Student: What is the target?

Tutor: It is DEKNAAC104042, a protein from the yeast Brettanomyces, or possibly one domain of it.

Student: Here are the starting sequences.

Target: MPFTTTLATTIVPDFQILLTVPTNSDAHTIPITLHVSKEGANTKLGAYVYSIVDTRRSERTVYQSLLNNSDEESVDLAKKLGTLVSRRYSVPSYVSVSGEVGIEEYLPMSREVIRVIEEQGMS

Binder, a 68-residue minibinder: SYSDEDELDALYAEIIEELIPYLKKRKSKKEFLRALRKILEDVKEYSNSPPMEEIAKKIEEEIKEAQQ

Predicted complex (target, then binder):
């Protein structure tokens, strides 16, 4: 049974992560959705990336489609988060990054995302 | 293979190893050094596990090389 979870984080002031993680599901096609906002839940959509992984081959190639453009660093961040999540969990992902979030925030952000997903029992 | 806690730290070390060349390609020398110093600080505050100690060492080497 898939379910939705919400995460608020304090790793960067006014920085918020909203995450939906499927759990207790037989379906590997239910995507993870991830929304990162520097200025809270009422910010614009921002960079928006769809990622899918080819699990038939050991390379686990990730294919990405840019669904909404934004500043270069936000797009890069959305792509990196999408690659990380889809490759690690073998599921599609939707990632949006709103606000001017620097790429150097990728490490603490990825740590929080992985922590939350692991707590939901997805692996 | 690492312990359960070390497995996550190993993943973060891999993330950092992939991030370093990306930053080097996209950032100016000053911005690259600033990012590496911030990452190094975060790594040292995060954990003293073998993967974190090893990556901290690599980051220090990158900083030294980038300065000279």
């Amino acid at each position: 049974m898939p379910f939705t979870t919400t995460l608020a984080t304090t790793i960067v002031p006014d920085f918020q992560i909203l995450l939906t993680v499927p759990t207790n599901s037989d379906a590997h096609t239910i995507p993870i959705t991830l929304h990162v906002s520097k200025e809270g839940a009422n910010t614009k959509l921002g960079a928006y990336v769809y990622s899918i992984v080819d699990t038939r081959r050991s390379e686990r190639t990730v294919y990405q489609s840019l669904l909404n453009n934004s500043d270069e660093e936000s797009v890069d961040l959305a792509k990196k988060l999408g690659t990380l999540v889809s490759r690690r969990y073998s599921v599609p992902s939707y990632v949006s990054v709103s606000g001017e979030v620097g790429i150097e925030e990728y490490l603490p952000m990825s740590r929080e995302v992985i922590r939350v997903i692991e707590e939901q029992g997805m692996s | 293979s690492y312990s359960d806690e070390d497995e996550l730290d190993a993943l973060y070390a891999e993330i950092i190893e992939e991030l370093i060349p990306y930053l080097k390609k996209r950032k100016s020398k000053k911005e690259f050094l600033r990012a590496l110093r911030k990452i190094l600080e975060d790594v040292k505050e995060y954990s003293n596990s073998p993967p974190m100690e090893e990556i901290a060492k690599k980051i220090e080497e990158e900083i030294k090389e980038a300065q000279q």

What is the site like?

Tutor: It is mostly helical, mixing acidic residues such as Glu72, Glu73, Asp76 and Glu104, basic ones such as Lys80, Arg88 and Arg111, and hydrophobic ones such as Leu84, Ile103, Tyr106 and Leu107. Every residue we number above 68 is the target's, and the rest are the binder's. All structures and binding effects here are computed, and only experiments could confirm them.

Student: The binder's loop residue Lys27 forms a salt bridge with the target's Glu73. Where is the K27R mutant predicted to land relative to the running best, our starting design?

Tutor: On par, so Lys stays. Arg27 bridges to both Glu73 and Glu104, and the binder's Glu18 pairs with Lys80, but these additions bring no clear gain.

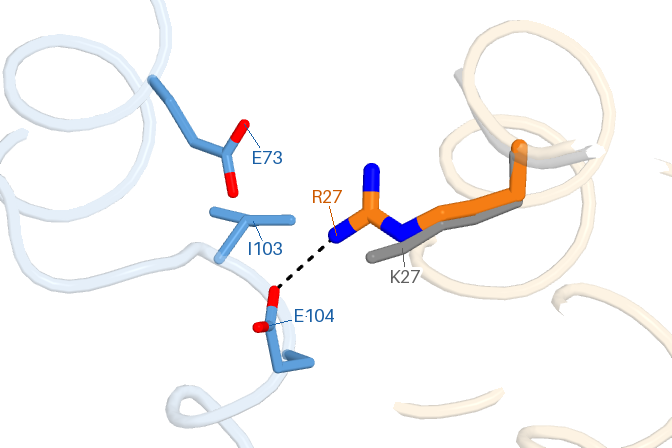
K27R near target Glu73, Ile103 and Glu104, with the old binder laid onto the new pose; the old side chain is gray, the new one orange and the target's residues blue. In every panel, a dashed line is a polar contact in that particular model; a bond that most other predictions lack is treated as absent in the text.

Student: Leu11, in the first helix, packs against the target's Arg88 and Ile114. Is L11A a predicted upgrade?

Tutor: No, a downgrade. Ala11 only grazes Arg88, so a methyl group is probably too short to be useful here.

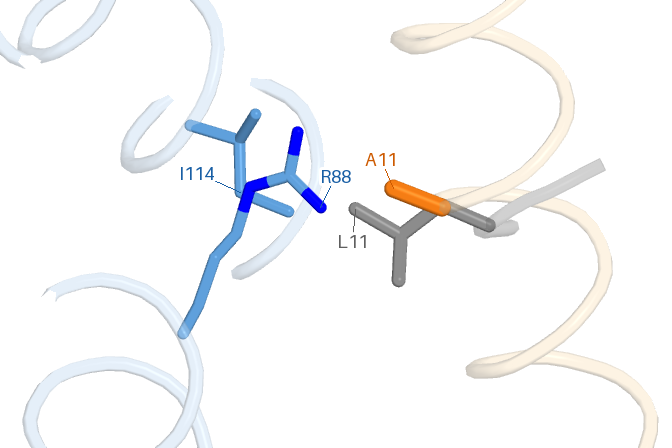
L11A with target Arg88 and Ile114.

Student: Arg26, on the same helix, forms salt bridges with Glu72 and Asp76. How would you classify the modelled effect of R26Q on affinity?

Tutor: Detrimental. The mutant has no reliable pose, so its contacts are unknown. Neutral Gln presumably cannot replace a positive charge facing two carboxylates.

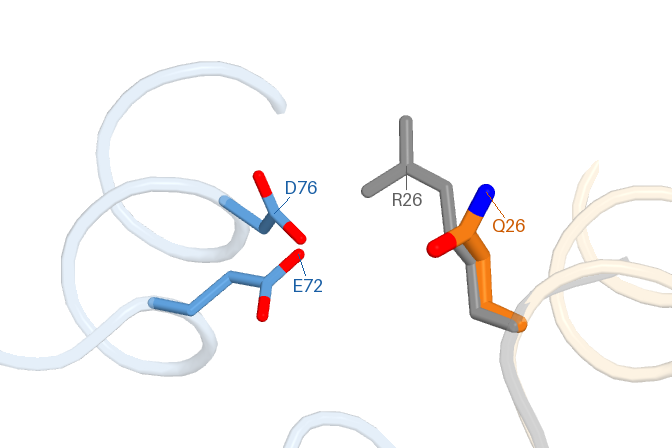
R26Q laid onto the earlier design's pose, with target Glu72 and Asp76.

Student: Leu8, also in the first helix, just brushes Arg88 and Ile114. If I introduce L8A, does predicted binding go down?

Tutor: Yes, sharply, and no convincing pose emerges. Such light contacts don't explain a loss that large.

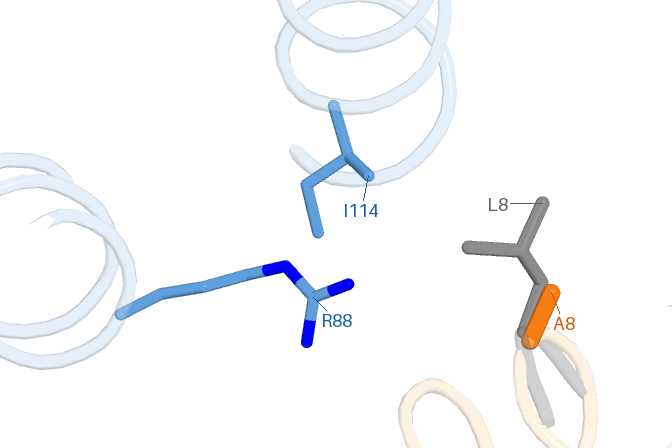
L8A laid onto the earlier design's pose, with target Arg88 and Ile114.

Student: Asp4, early in that helix, has no stable target contact, while Leu11 rests on Arg88 and Ile114. Is predicted binding impaired by D4R with L11E?

Tutor: Not at all; it's enhanced, and both mutations enter the running best. Arg4 lies near the like-charged Arg88, and Glu11 only skims Leu84, neither an obvious benefit. Elsewhere, Leu8 now packs on Arg88, Tyr12 on Tyr106 and Ile15 on Lys80, while Leu19 leaves Tyr106. The helix may sit better, but neither mutation can take the credit alone.

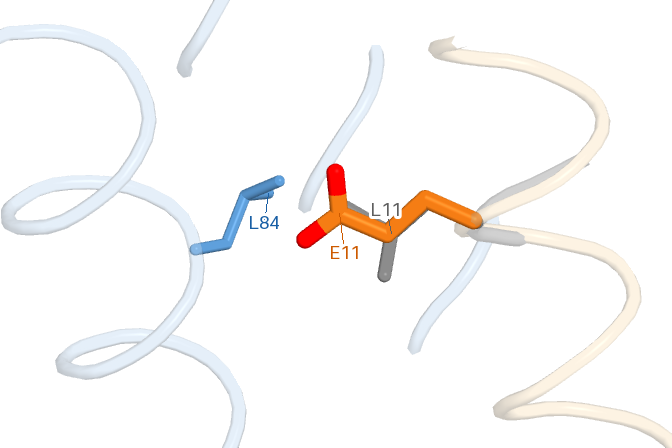
L11E with target Leu84, the old binder laid onto the new pose.

Student: Tyr46, in the second helix, lies against the target's Arg111. Is Y46T expected to harm or help the complex?

Tutor: To harm it. Thr46 still touches Arg111 and adds a hydrogen bond, but the binder's Tyr12 loses Tyr106. A broad ring may support this region better than a small polar group.

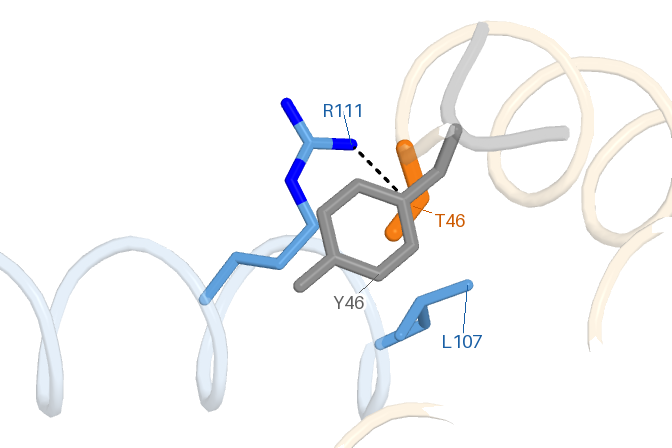
Y46T with target Leu107 and Arg111.

Student: Ile15, in the first helix, contacts Lys80 and Tyr106. Where does I15A land in the predictions?

Tutor: Above the running best, so it is carried forward. Ala15 keeps only Tyr106, but Leu19 gains packing on Tyr106 and Leu23 on Ile103. Tyr22 loses its hydrogen bond to Asp76, and Ala35 its packing on Glu104. The smaller side chain plausibly lets neighboring leucines settle onto the target.

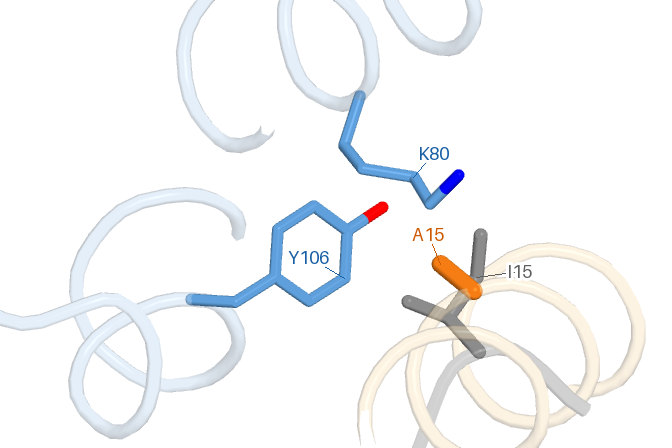
I15A with target Lys80 and Tyr106.

Student: Leu8 now packs against Arg88. Is L8I a predicted upgrade?

Tutor: No, a downgrade. Ile8 still meets Arg88, and Tyr22 regains its hydrogen bond, but Arg4 stops packing on Arg88, and Tyr12 and Leu19 lose Tyr106. Since Ala also fares poorly, leucine's particular shape seems to matter.

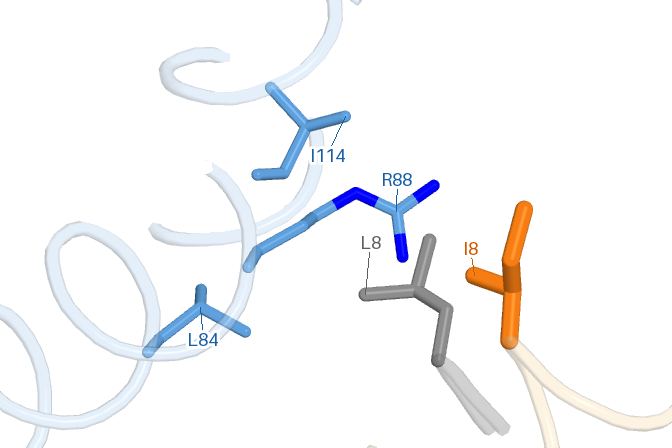
L8I with target Leu84, Arg88 and Ile114.

Student: Leu19 sits against Lys80, Ile103 and Tyr106, and Ala35, in the second helix, hardly reaches Glu104. How would you classify the computed effect of L19F with A35F?

Tutor: Detrimental. Phe19 keeps the same partners and Phe35 presses on Glu104, while Tyr22 loses packing on Asp76 and Arg26 on Glu72. Added bulk may be responsible, but this mutant cannot tell us at which position.

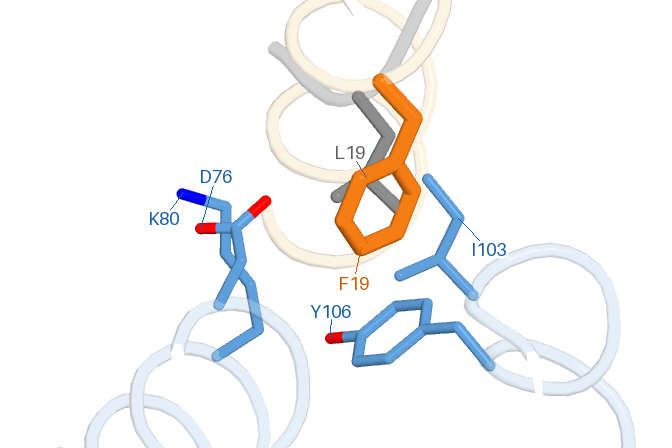
L19F with target Asp76, Lys80, Ile103 and Tyr106.

Student: Ala15 touches Tyr106, and Ile39, in the second helix, packs on Glu104. If I introduce A15Q and I39R, does predicted binding go down?

Tutor: Yes, steeply, with no dependable pose. Both mutations put longer polar side chains into nonpolar positions, and either could disrupt the fit.

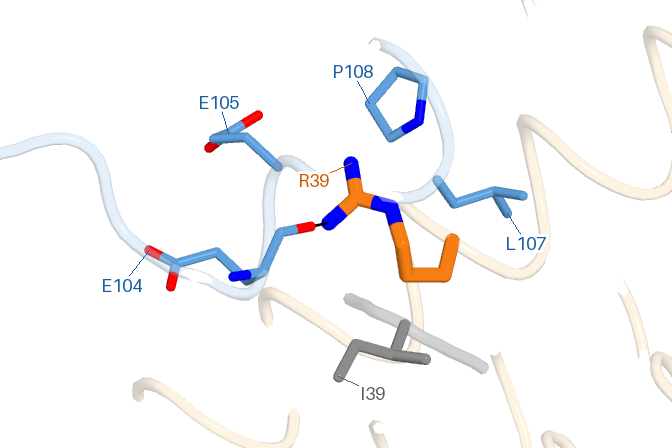
I39R with target Glu104, Glu105, Leu107 and Pro108.

Student: Tyr12, in the first helix, spans Leu84, Tyr106, Leu107, Ser110 and Arg111. Asp42, in the second, rests on Pro108. Is modelled binding impaired by Y12L with D42N?

Tutor: No, it's preserved, and the running best stands. Leu12 gives up Ser110 and Arg111, while Asn42 keeps Pro108 and hydrogen-bonds to the backbone of Glu104. Arg26 also gains a bridge to Asp76, Tyr46 a hydrogen bond to Arg111, and Met52 packing on Leu107. Gains and losses may cancel.

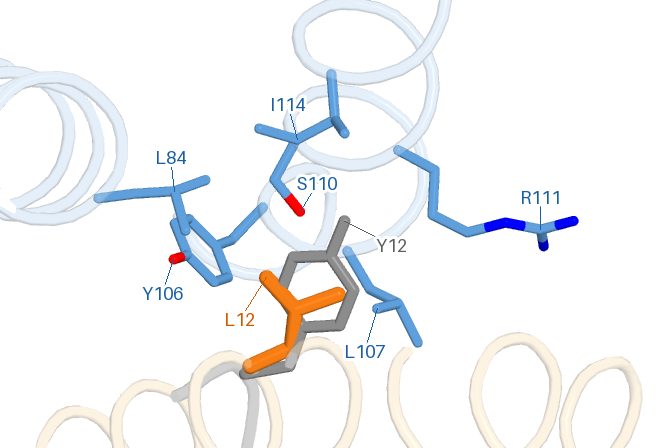
Y12L with target Leu84, Tyr106, Leu107, Ser110, Arg111 and Ile114.

Student: Leu8 lies on Arg88, and Arg26 packs and pairs with Glu72. Is L8E with R26N predicted to be harmful or helpful?

Tutor: Harmful. Glu8 still packs on Arg88, and Glu11 gains a salt bridge to it, but Asn26 scarcely reaches Glu72. Arg4 parts from Arg88, and Tyr12 from Arg111. Both positions have proved sensitive individually, so either could be responsible.

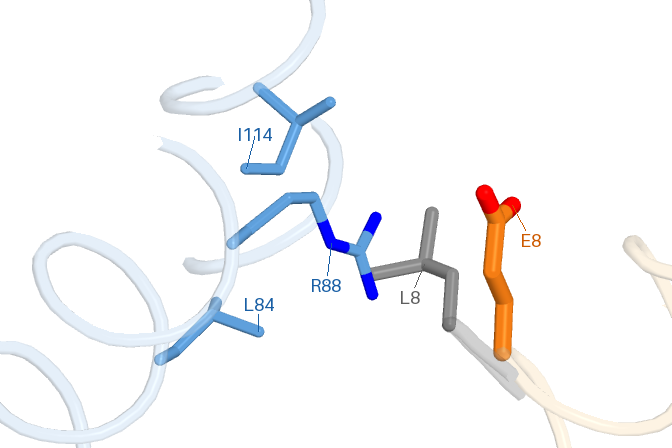
L8E with target Leu84, Arg88 and Ile114.

Student: Lys27 pairs with Glu73, while Arg34, in the second helix, makes no lasting target contact. Where is K27I with R34H predicted to land?

Tutor: Far below the running best, without a trustworthy pose. Losing the charge that faces Glu73 is a plausible cause, though His34 could contribute.

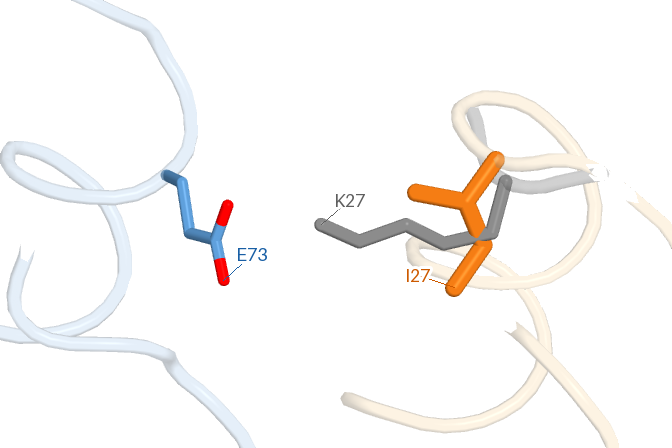
K27I laid onto the earlier design's pose, with target Glu73.

Student: Back to Leu19, against Lys80, Ile103 and Tyr106. Is L19F alone a predicted upgrade?

Tutor: No, a sideways move, so Leu stays. Phe19 holds those partners, and Tyr22 and Arg26 lose the same packing as in the double mutant. That earlier decline therefore probably comes from A35F, alone or in combination.

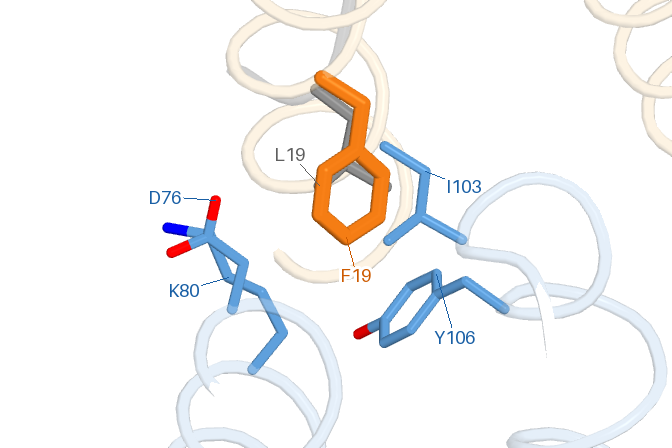
L19F with target Asp76, Lys80, Ile103 and Tyr106.

Student: Arg34 has no consistent partner on the target. How would you classify the computed effect of R34V?

Tutor: Neutral, and it is not kept. Val34 finds no partner either, and Arg4 loses its packing on Arg88. This tolerance points toward K27I as the trouble in the earlier pair, although His34 is untested alone.

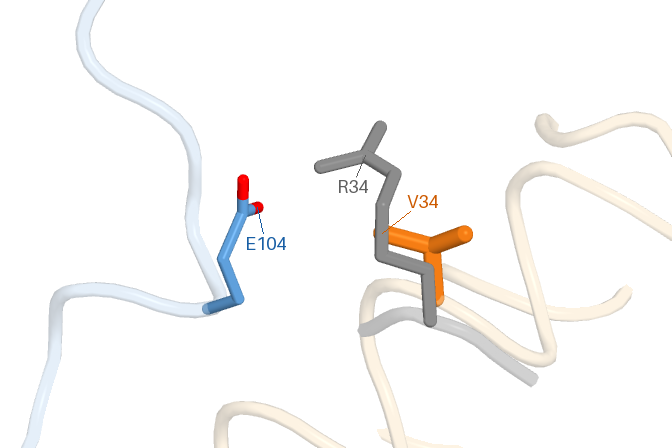
R34V with target Glu104.

Student: Tyr12 covers Leu84, Tyr106, Leu107, Ser110 and Arg111. If I introduce Y12K, does predicted binding go down?

Tutor: No, it holds steady, and Tyr stays. Lys12 packs on Tyr106, Leu107 and Ser110, while Asp42 gains Leu107 and Glu45 bridges to Arg111. As with Leu, an aliphatic chain seems able to supply enough of the ring's packing.

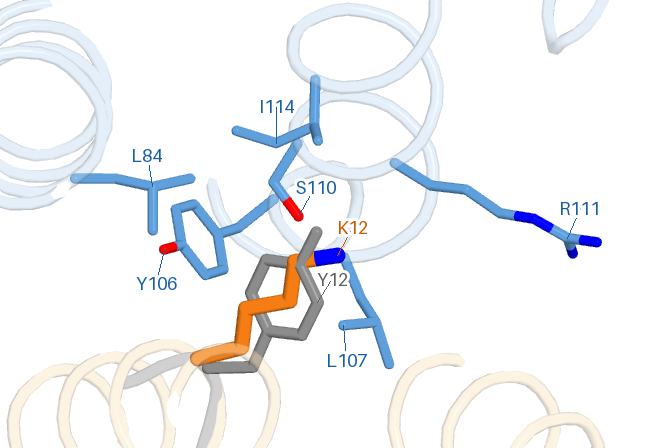
Y12K with target Leu84, Tyr106, Leu107, Ser110, Arg111 and Ile114.

Student: Ile39 rests against Glu104. Is modelled binding impaired by I39H?

Tutor: Yes, severely, and no pose is credible. Together with the mutant containing I39R, this suggests the position needs nonpolar packing despite its acidic neighbor, perhaps also to brace the binder's own helices.

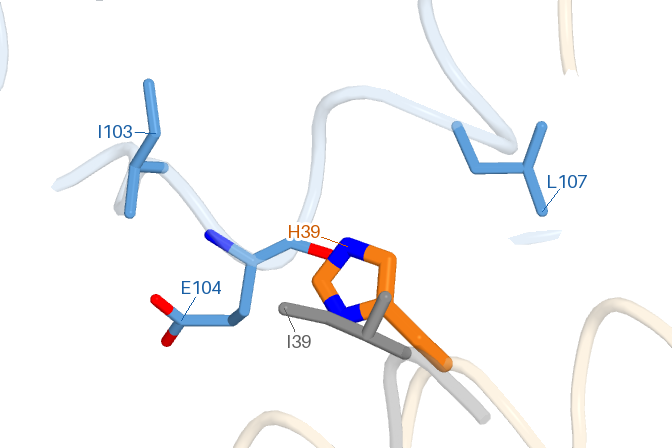
I39H with target Ile103, Glu104 and Leu107.

Student: Lys27 still pairs with Glu73. On the present running best, is K27R expected to be harmful or helpful?

Tutor: Helpful, and it is kept. Arg27 packs on Glu73 and bridges to both Glu73 and Glu104. Arg26 gains packing on Glu73 and a bridge to Asp76, and Ala35 settles against Glu104. The same mutation makes no clear difference in the starting design, so the intervening changes may position this end to benefit from arginine's broader charged group.

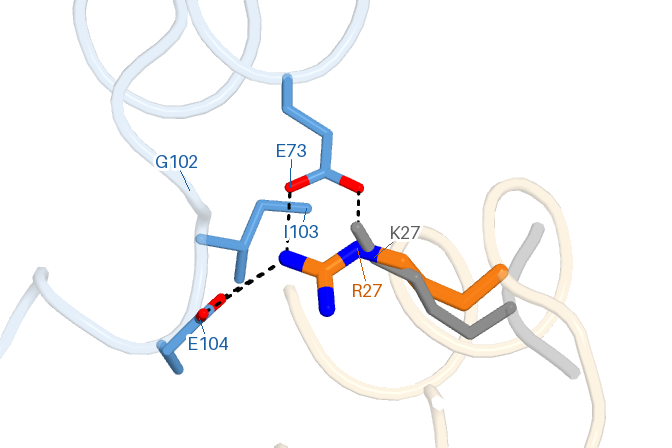
K27R with target Glu73, Gly102, Ile103 and Glu104.

Student: Which design is best overall?

Tutor: That last mutant, carrying D4R, L11E, I15A and K27R. It is predicted to bind far better than the start, with a confidently modelled interface.

Final binder: SYSREDELDAEYAEAIEELIPYLKKRRSKKEFLRALRKILEDVKEYSNSPPMEEIAKKIEEEIKEAQQ

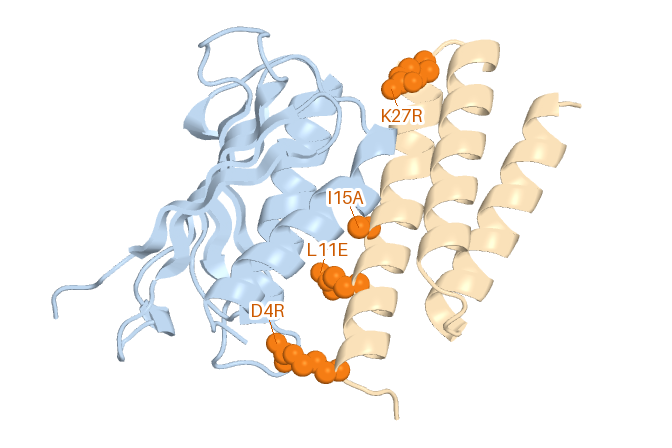
The whole final complex, with the target pale blue, the binder pale orange and side chains that differ from the start as orange spheres.

Student: So what does this target want from a binder?

Tutor: The predictions favor positive charge at binder positions 26 and 27, ideally Arg at both, facing the target's Glu72, Glu73, Asp76 and Glu104. In the middle, they favor a small Ala15 against Tyr106, with Ile16, Leu19 and Leu23 covering the hydrophobic surface of Ile103, Tyr106 and Leu107. They also favor Leu8 against Arg88 and Ile114, Ile39 against Glu104, and aromatic Tyr46 against Leu107 and Arg111.

Arg4 and Glu11 are favored as a pair. In the final model, Glu11 and Glu14 bridge to the target's Arg87, Glu18 to Lys80, and Lys38 to Glu105. Positions 12 and 34 allow some variety, and 19 accepts Phe.

The predictions argue against neutralizing 26 and probably 27, replacing Leu8, shrinking 11 to Ala or 46 to Thr, placing polar side chains at 39, and probably adding bulk at 35. An extra hydrogen bond or salt bridge is no guarantee of better predicted binding, especially when nearby packing is lost.